# Side-chain swaps in a nanobody designed against a DUF4268 protein

## The starting design

The starting design is a nanobody (VHH) of 118 residues, modelled against a DUF4268 domain-containing protein from Flavobacteriales. It does not settle into any position on the target that can be trusted.

Target sequence, possibly one domain of the protein: MWLEEFKDWIIVNYPILKEDIRQSPREIAKQSIVIDFENDFEIKRFTVWDDFSCVYESIIIETEKINVLKRQEFKSIEELKVIFDYFYNN

Starting nanobody: QVQLVESGGGLVQAGGSLRLSCAASRSNFRLFSMGWYRQAPGKQRELVADIFRRGRTNYADSVKGRFTIARDNAKNTAYLQMNSLKPEDTAVYYCNALVLLNKLERLWGQGTQVTVSS

Predicted starting complex, target first:
């Protein structure tokens, strides 16, 4: 429900990512969305679950080493949007 | 499972051209980079060229100006145009792709032989 709202928000605000969103199968109890993207220097993944948790990670392309790996909980879709905006732009 | 399928290798005279192709067998995986490495007998495998989804390219110094890499993201396919081939370019050419599945992985093709006769 709100996970679908977040997916729709990404498509509107980050249309370049439309084809990079993967959603869990409907039959799985713990629903999730995974978004993979990159810039010239890093490969990034943002994963969000319907239990109000997310994980975001980045890997430096040149070294193939993890730069960021963090799990975070949130209380609202508005907080989730802020988390994603910051991760996408930094 | 994702497989990289290479084509376009063969025997050519010095000064000739070849075009290598590499396609991913499945479309449900994101390929962040695609490219080629090569390995001549008795030598270490070396990067020849790669290209990222947003178009950044890298070339080995020994091939700059002679080789051109391109990719078609809709087909998950990369192309290496090899011009002005030299006997020193003789090697097995391995398609390579960088993908994030559960972890960052490099996928390799089986290799295609390129032989440049003098």
């Amino acid at each position: 429900m709100w996970l679908e709202e977040f997916k729709d928000w990404i498509i509107v605000n980050y249309p370049i990512l439309k084809e990079d969103i993967r959603q869990s199968p409907r039959e799985i109890a713990k629903q999730s969305i995974v978004i993979d993207f990159e810039n010239d220097f890093e490969i990034k993944r943002f994963t969000v679950w319907d239990d109000f948790s997310c994980v975001y990670e980045s890997i430096i392309i040149e070294t193939e080493k993890i730069n960021v790996l963090k799990r975070q909980e949130f209380k609202s879709i508005e907080e989730l949007k802020v988390i994603f905006d910051y991760f996408y732009n930094n | 499972q994702v497989q990289l399928v290479e084509s376009g290798g063969g025997l050519v005279q010095a000064g000739g051209s070849l075009r290598l192709s590499c396609a991913a067998s499945r479309s449900n995986f994101r390929l962040f980079s695609m490219g080629w490495y090569r390995q001549a007998p008795g030598k270490q495998r070396e990067l020849v060229a790669d290209i990222f989804r947003r178009g950044r390219t890298n070339y080995a110094d020994s091939v700059k100006g002679r080789f051109t890499i391109a990719r078609d993201n809709a087909k998950n396919t990369a192309y290496l145009q090899m011009n002005s081939l030299k006997p020193e370019d003789t090697a097995v050419y391995y398609c390579n792709a960088l993908v994030l599945l559960n972890k960052l992985e490099r996928l390799w093709g089986q290799g295609t032989q390129v032989t440049v006769s003098s």

All structures and effects on binding described here are computed, and none is measured. Numbering is sequential along each chain and follows no antibody scheme. Each round makes one or more swaps in the template, the best binder so far.

## The three CDR loops

Round 1 swaps Phe32 to Leu in CDR1 and Arg56 to Ile in CDR2. Neither original residue has dependable contacts. The change seems to hurt predicted binding. The variant, short of an aromatic ring and a positive charge, remains unplaced, so contacts cannot explain the decline.

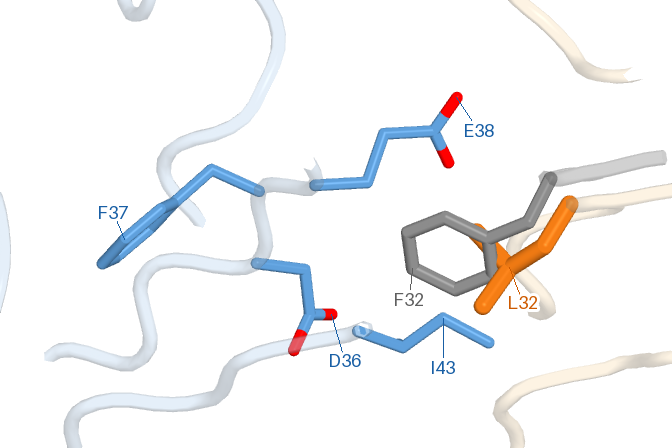
Phe32 to Leu near the target's Asp36, Phe37, Glu38 and Ile43, with the old side chain gray, the new one orange and target residues blue. In every panel, a dashed line is a polar contact in that particular model; the description keeps to bonds found in a majority of the models.

Round 2 alters each loop: Phe32 to Tyr, Phe52 to Leu in CDR2, and Leu104 to Trp in CDR3. Again, no partners can be assigned to the old residues. Under these swaps, predicted affinity moves downward. The placement stays uncertain, and no single swap can be blamed.

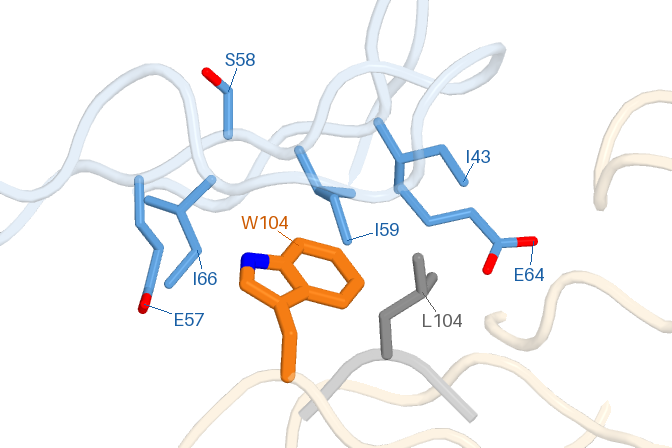
Leu104 to Trp, with the target's Ile43, Glu57, Ile59 and Glu64.

Round 3 swaps Arg106 to Lys, at a CDR3 position with no established contact. The prediction is a worse binder, still without a reliable pose. Lysine keeps the charge but offers fewer hydrogen-bond donors; whether that matters here is unknown.

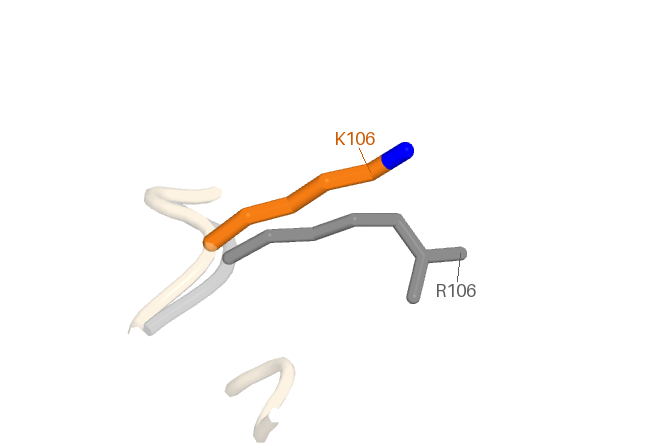
Arg106 to Lys, with the old binder overlaid on the new pose and no target residue near enough to draw.

Round 4 swaps Leu101 to Arg, also in CDR3 and also without a known partner. The variant improves predicted binding and becomes the template. A credible pose now emerges, in which the backbone of Arg101 hydrogen-bonds to the target's Arg45. Leucine has the same backbone, so this bond does not itself explain the gain. Arginine may favor a suitable loop shape, or complement the target's overall negative charge.

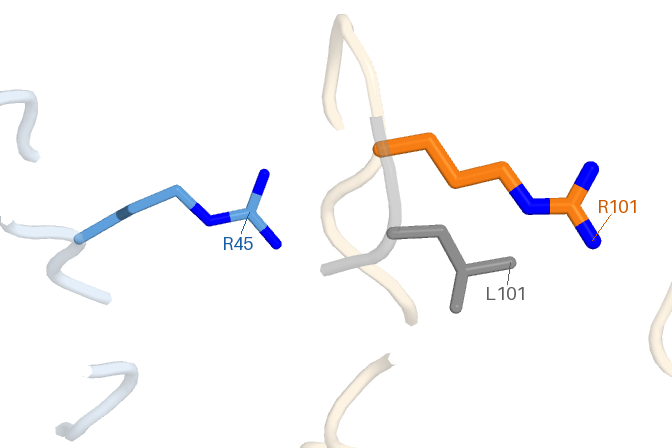
Leu101 to Arg beside the target's Arg45.

## The target's strands, from Asp36 to Ile61

Round 5 combines Arg30 to Tyr in CDR1, Arg54 to Lys in CDR2 and Leu100 to Val in CDR3. In the template, Arg30 lies against the target's Asp20 and Asp36 and forms salt bridges with Asp20 and Glu38, while Arg54 touches the target's Ile16. Leu100 rests on the target's Arg45 and Ile59, its backbone bonded to Arg45. Taken as a whole, the variant may well bind far less tightly than the template, and the model can no longer place it. Lost salt bridges or the shorter reach of valine could contribute, but the swaps cannot be separated.

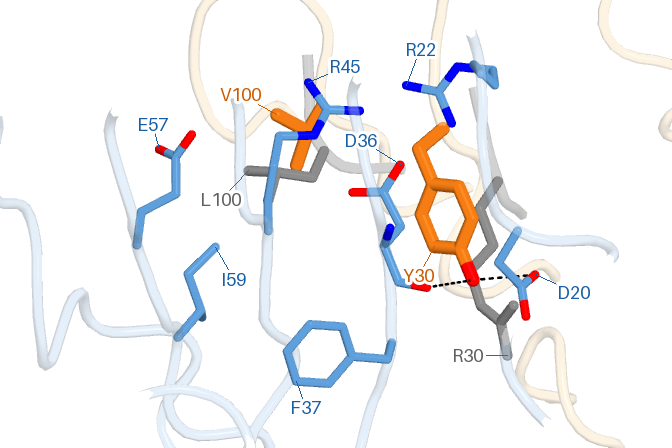
Arg30 to Tyr and Leu100 to Val, with target residues including Asp20, Asp36, Arg45 and Ile59.

Round 6 swaps Phe32 to Ile. The phenylalanine ring covers the target's Asp36, Phe37, Glu38 and Ile43. This change seems to hurt predicted binding badly, and the pose becomes unreliable. Both side chains are hydrophobic, so shape is the likely issue: branched isoleucine may not span the surface that a flat ring covers.

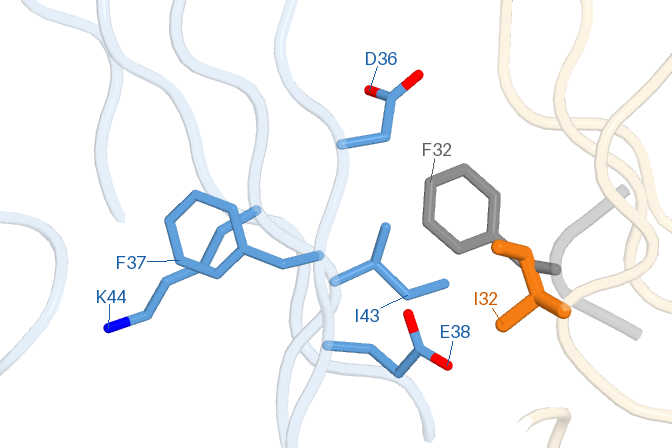
Phe32 to Ile, with the target's Asp36, Phe37, Glu38, Ile43 and Lys44.

Round 7 makes the swaps Phe32 to Tyr, Phe52 to Tyr and Arg101 to Leu. Phe32 sits as before, Phe52 touches the target's Ile61, and Arg101 holds its backbone bond to the target's Arg45. Modelled affinity falls steeply, and no dependable pose remains. Undoing the swap of round 4 might suffice to explain this, so the cost of the added hydroxyl groups is unknown.

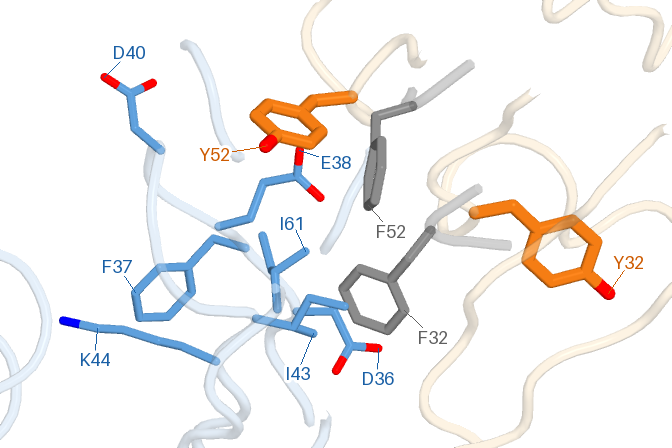
Phe32 to Tyr and Phe52 to Tyr, with target residues including Phe37, Glu38, Ile43 and Ile61.

Round 8 swaps Leu98 to Ile, where CDR3 meets the target's Ile43. The result is predicted to be a much worse binder, with no settled position. The two residues are isomers, which suggests that branching next to the backbone disturbs either the local fit or the shape of the loop.

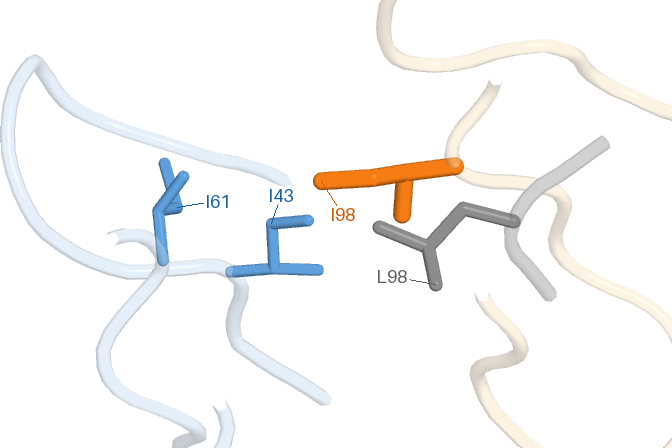
Leu98 to Ile near the target's Ile43 and Ile61.

Round 9 swaps Phe32 to Tyr, Phe52 to Ala and Arg54 to Asn. On the target, the old residues touch the patch around Phe37 and Ile43, the side chain of Ile61, and Ile16, respectively. Relative to the template, the variant greatly reduces predicted binding and loses its defined pose. Alanine and asparagine offer much less nonpolar surface to the isoleucines, a plausible cause that this round does not isolate.

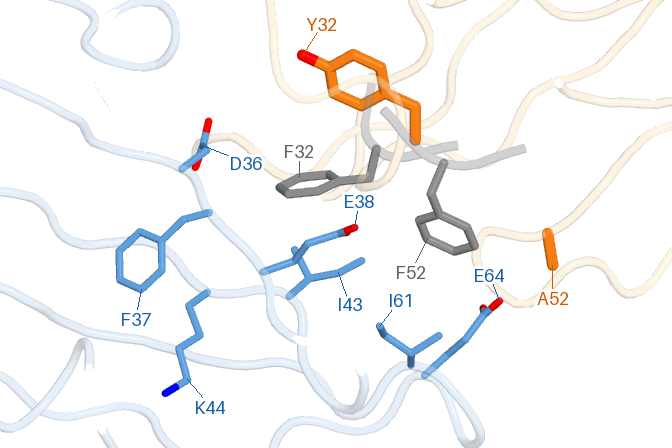
Phe32 to Tyr and Phe52 to Ala, with target residues including Phe37, Glu38, Ile43 and Ile61.

## CDR1 and CDR2 around the target's Glu38

Round 10 swaps Phe52 to Trp and Arg54 to Met, whose predecessors touch the target's Ile61 and Ile16, respectively. Taken together, the swaps are predicted to give far tighter binding, and both enter the template. Trp52 keeps the contact with Ile61 and extends to the target's Glu38 and Ile43. Met54 lies against Ile16 and Glu38, and its backbone bonds to Glu38. The binder's unchanged Arg53 also gains a backbone bond to Glu38 and settles against the target's Asp20. A larger ring and a flexible, uncharged chain probably seat CDR2 more closely, though the share of each is unknown.

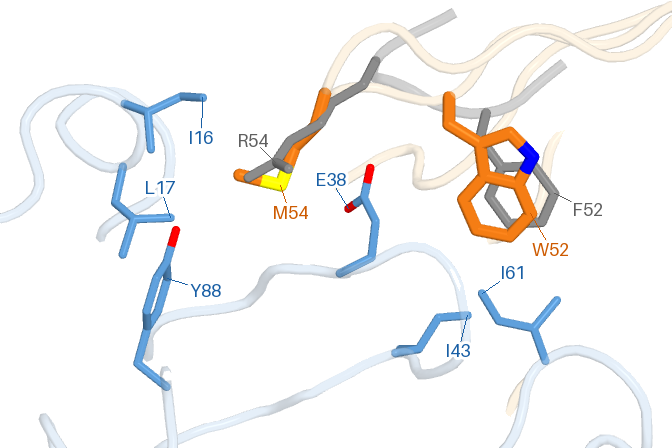
Arg54 to Met and Phe52 to Trp, with target residues including Ile16, Glu38, Ile43 and Ile61.

Round 11 swaps Arg30 to Tyr, Arg53 to His and Val99 to Ile. Arg30 forms salt bridges with the target's Asp20 and Glu38, bonds to the backbone of Asp36, and touches Asp36 and Phe37. Arg53 pairs with Asp20 and keeps its backbone bond to Glu38, while Val99 has no persistent contact. The change seems to help predicted binding, and all three swaps are carried forward.

Tyr30 now lies across the target's Asp20, Asp36 and Phe37 and hydrogen-bonds to Glu38. His53 bonds to Asp20 and retains the backbone bond, while Ile99 still has no lasting partner. The binder's Met54 gains contact with Phe37 as Phe32 loses it, and its Asn28 and Phe29 release the target's Arg22. These acids evidently can be served without salt bridges, perhaps because rings supply packing along with hydrogen bonds. Tyr30 also featured in round 5, so that loss probably reflects its companion swaps or the different template.

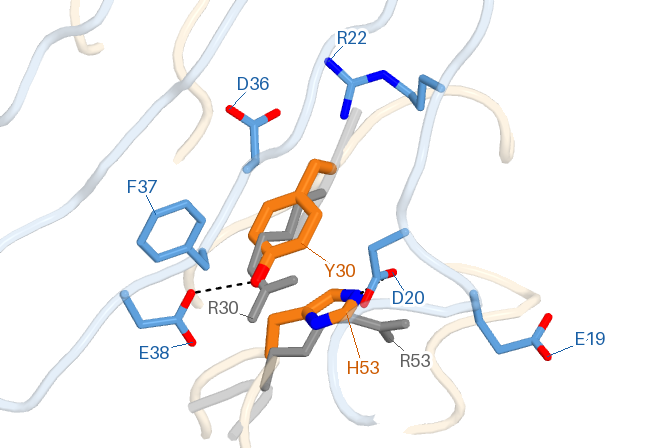
Arg30 to Tyr and Arg53 to His, with target residues including Asp20, Asp36, Phe37 and Glu38.

## Around the target's Ile43 and Phe37

Round 12 swaps Leu98 to Gly, at the contact with the target's Ile43. Under this swap, predicted affinity drops sharply and the pose is no longer dependable. Glycine removes the side chain and loosens the backbone, so both packing and loop shape may suffer.

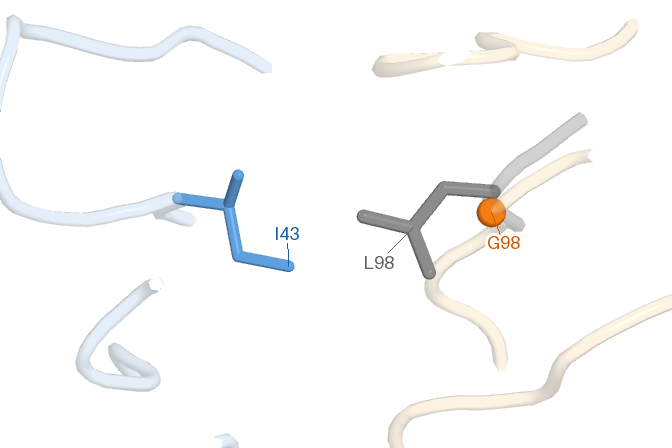
Leu98 to Gly beside the target's Ile43.

Round 13 swaps Tyr30 to Arg and Met54 to Arg. Tyr30 covers the target's Asp20, Asp36 and Phe37, Met54 touches its Ile16, Phe37 and Glu38, and both bond to Glu38. The prediction is a much worse binder. Arg30 recovers its salt bridges, and Arg54 bonds to Glu38 but leaves Ile16 and Phe37. The binder's Phe29 and Phe32 regain their earlier contacts, yet Trp52 loses Glu38 and His53 loses its bond to Asp20. Added positive charge apparently does not repay the poorer seating of CDR2.

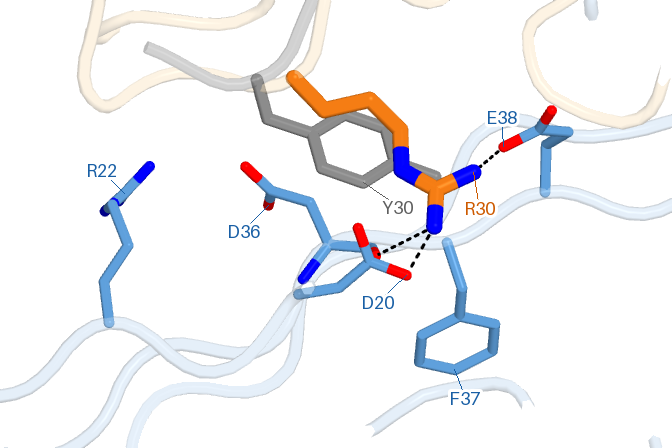
Tyr30 to Arg, with the target's Asp20, Arg22, Asp36, Phe37 and Glu38.

Round 14 combines Tyr30 to Phe, Leu98 to Arg and Leu100 to Ile. Tyr30 holds the contacts just described, Leu98 touches the target's Ile43, and Leu100 lies on its Arg45 and Ile59. The variant greatly reduces modelled binding and cannot be placed with confidence. It removes a hydroxyl, puts charge at a nonpolar contact and changes a branch point, any of which could matter.

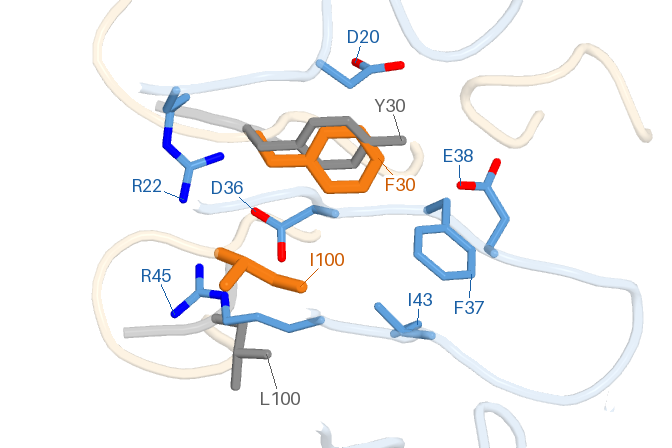
Tyr30 to Phe and Leu100 to Ile, with target residues including Asp20, Glu38, Ile43 and Arg45.

Round 15 swaps Trp52 to Leu, replacing the ring that spans the target's Glu38, Ile43 and Ile61. Taken alone, this variant may well bind far less tightly than the template. Leu52 only grazes Glu38. The binder's Tyr30, Phe32 and His53 pick up contacts with Ile43, Ile61 and Asp20, respectively, while Phe32 leaves the target's Asp36 and Leu100 leaves its Ile59. Leucine is probably too small for this space, and its neighbors do not make up the difference.

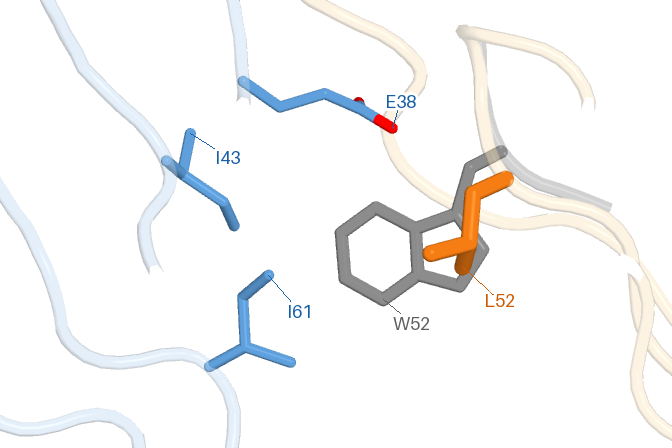
Trp52 to Leu, with the target's Glu38, Ile43 and Ile61.

Round 16 swaps Tyr30 to Phe, Leu100 to Ser and Leu104 to Val. Tyr30 and Leu100 sit as in round 14, and Leu104 touches the target's Ile43, Ile59 and Glu64. The change seems to hurt predicted binding severely. Phe30 keeps Asp20 and Asp36 but loses Phe37 and the bond to Glu38. Ser100 hydrogen-bonds to Asp36 and Arg45 but gives up leucine's packing, and Val104 no longer reaches Glu64. The target's Phe37 also trades the binder's Met54 for Phe32. Serine's bonds apparently cannot offset these combined losses.

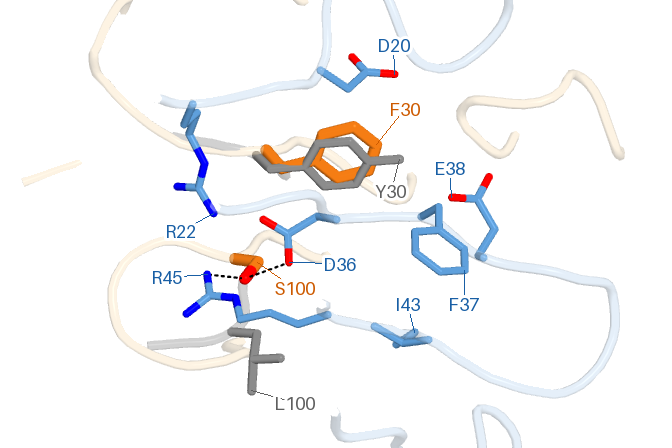
Tyr30 to Phe and Leu100 to Ser, with target residues including Asp36, Phe37, Glu38 and Arg45.

Round 17 swaps Leu98 to Arg on its own, again at the target's Ile43. Computed affinity moves far downward, and no trustworthy pose is found. This swap could therefore account for the loss in round 14 by itself. With isoleucine and glycine also unfavorable, the position seems to require leucine's shape as well as its nonpolar character.

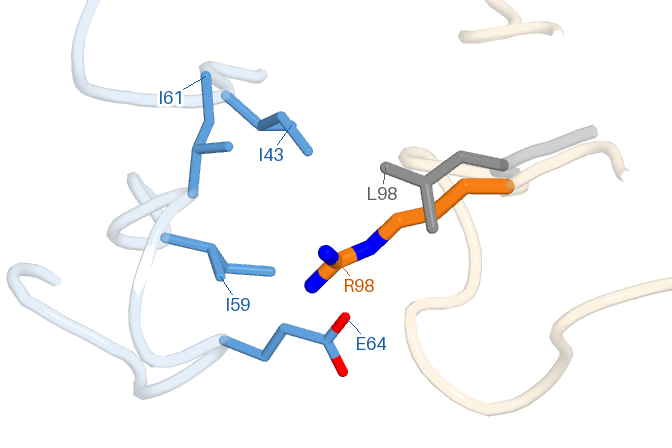
Leu98 to Arg, overlaid on the earlier design's pose, with the target's Ile43, Ile59, Ile61 and Glu64.

## The interface as a whole

The best design is that of round 11, which has a confidently modelled interface and is predicted to bind far better than the start. It carries Arg30 to Tyr, Phe52 to Trp, Arg53 to His, Arg54 to Met, Val99 to Ile and Leu101 to Arg.

Final nanobody: QVQLVESGGGLVQAGGSLRLSCAASRSNFYLFSMGWYRQAPGKQRELVADIWHMGRTNYADSVKGRFTIARDNAKNTAYLQMNSLKPEDTAVYYCNALILRNKLERLWGQGTQVTVSS

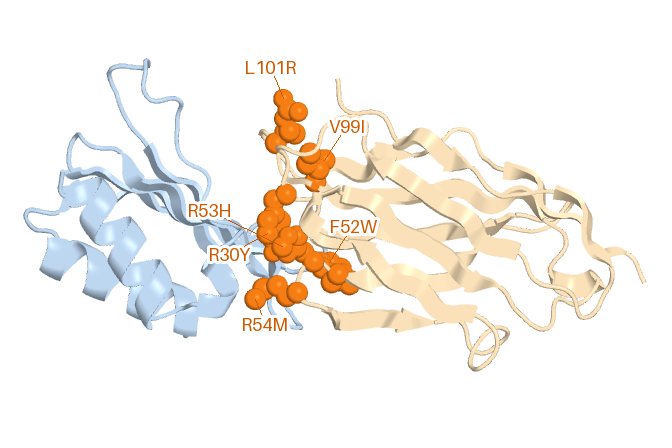
The final complex, with the target pale blue, the binder pale orange and the side chains that differ from the start as orange spheres.

The predictions favor close, shape-matched coverage of the target's Ile43, Ile59 and Ile61. Single swaps support the binder's Phe32, Trp52 and Leu98 here, all touching Ile43. Leu100 and Leu104 extend the coverage to Ile59, though they are altered only in combinations. Arginine is preferred to leucine at binder position 101, whose backbone joins that of Leu100 in bonding to the target's Arg45.

Around the target's Asp20 and Glu38, the favored combination is Tyr30 and His53, rings that can hydrogen-bond, with uncharged Met54 reaching the target's Ile16 and Phe37. The binder's Arg56 bonds to the backbone of the target's Asp40, and its Arg106 pairs with the target's Glu64, but neither is tested in this pose.

The predictions argue against replacing the rings at binder positions 32 and 52 with aliphatic chains, against reshaping, removing or charging the Leu98 side chain, and against restoring arginine at both 30 and 54. Although this target is acidic, the models favor preserving the fit of these side chains over adding salt bridges at its expense.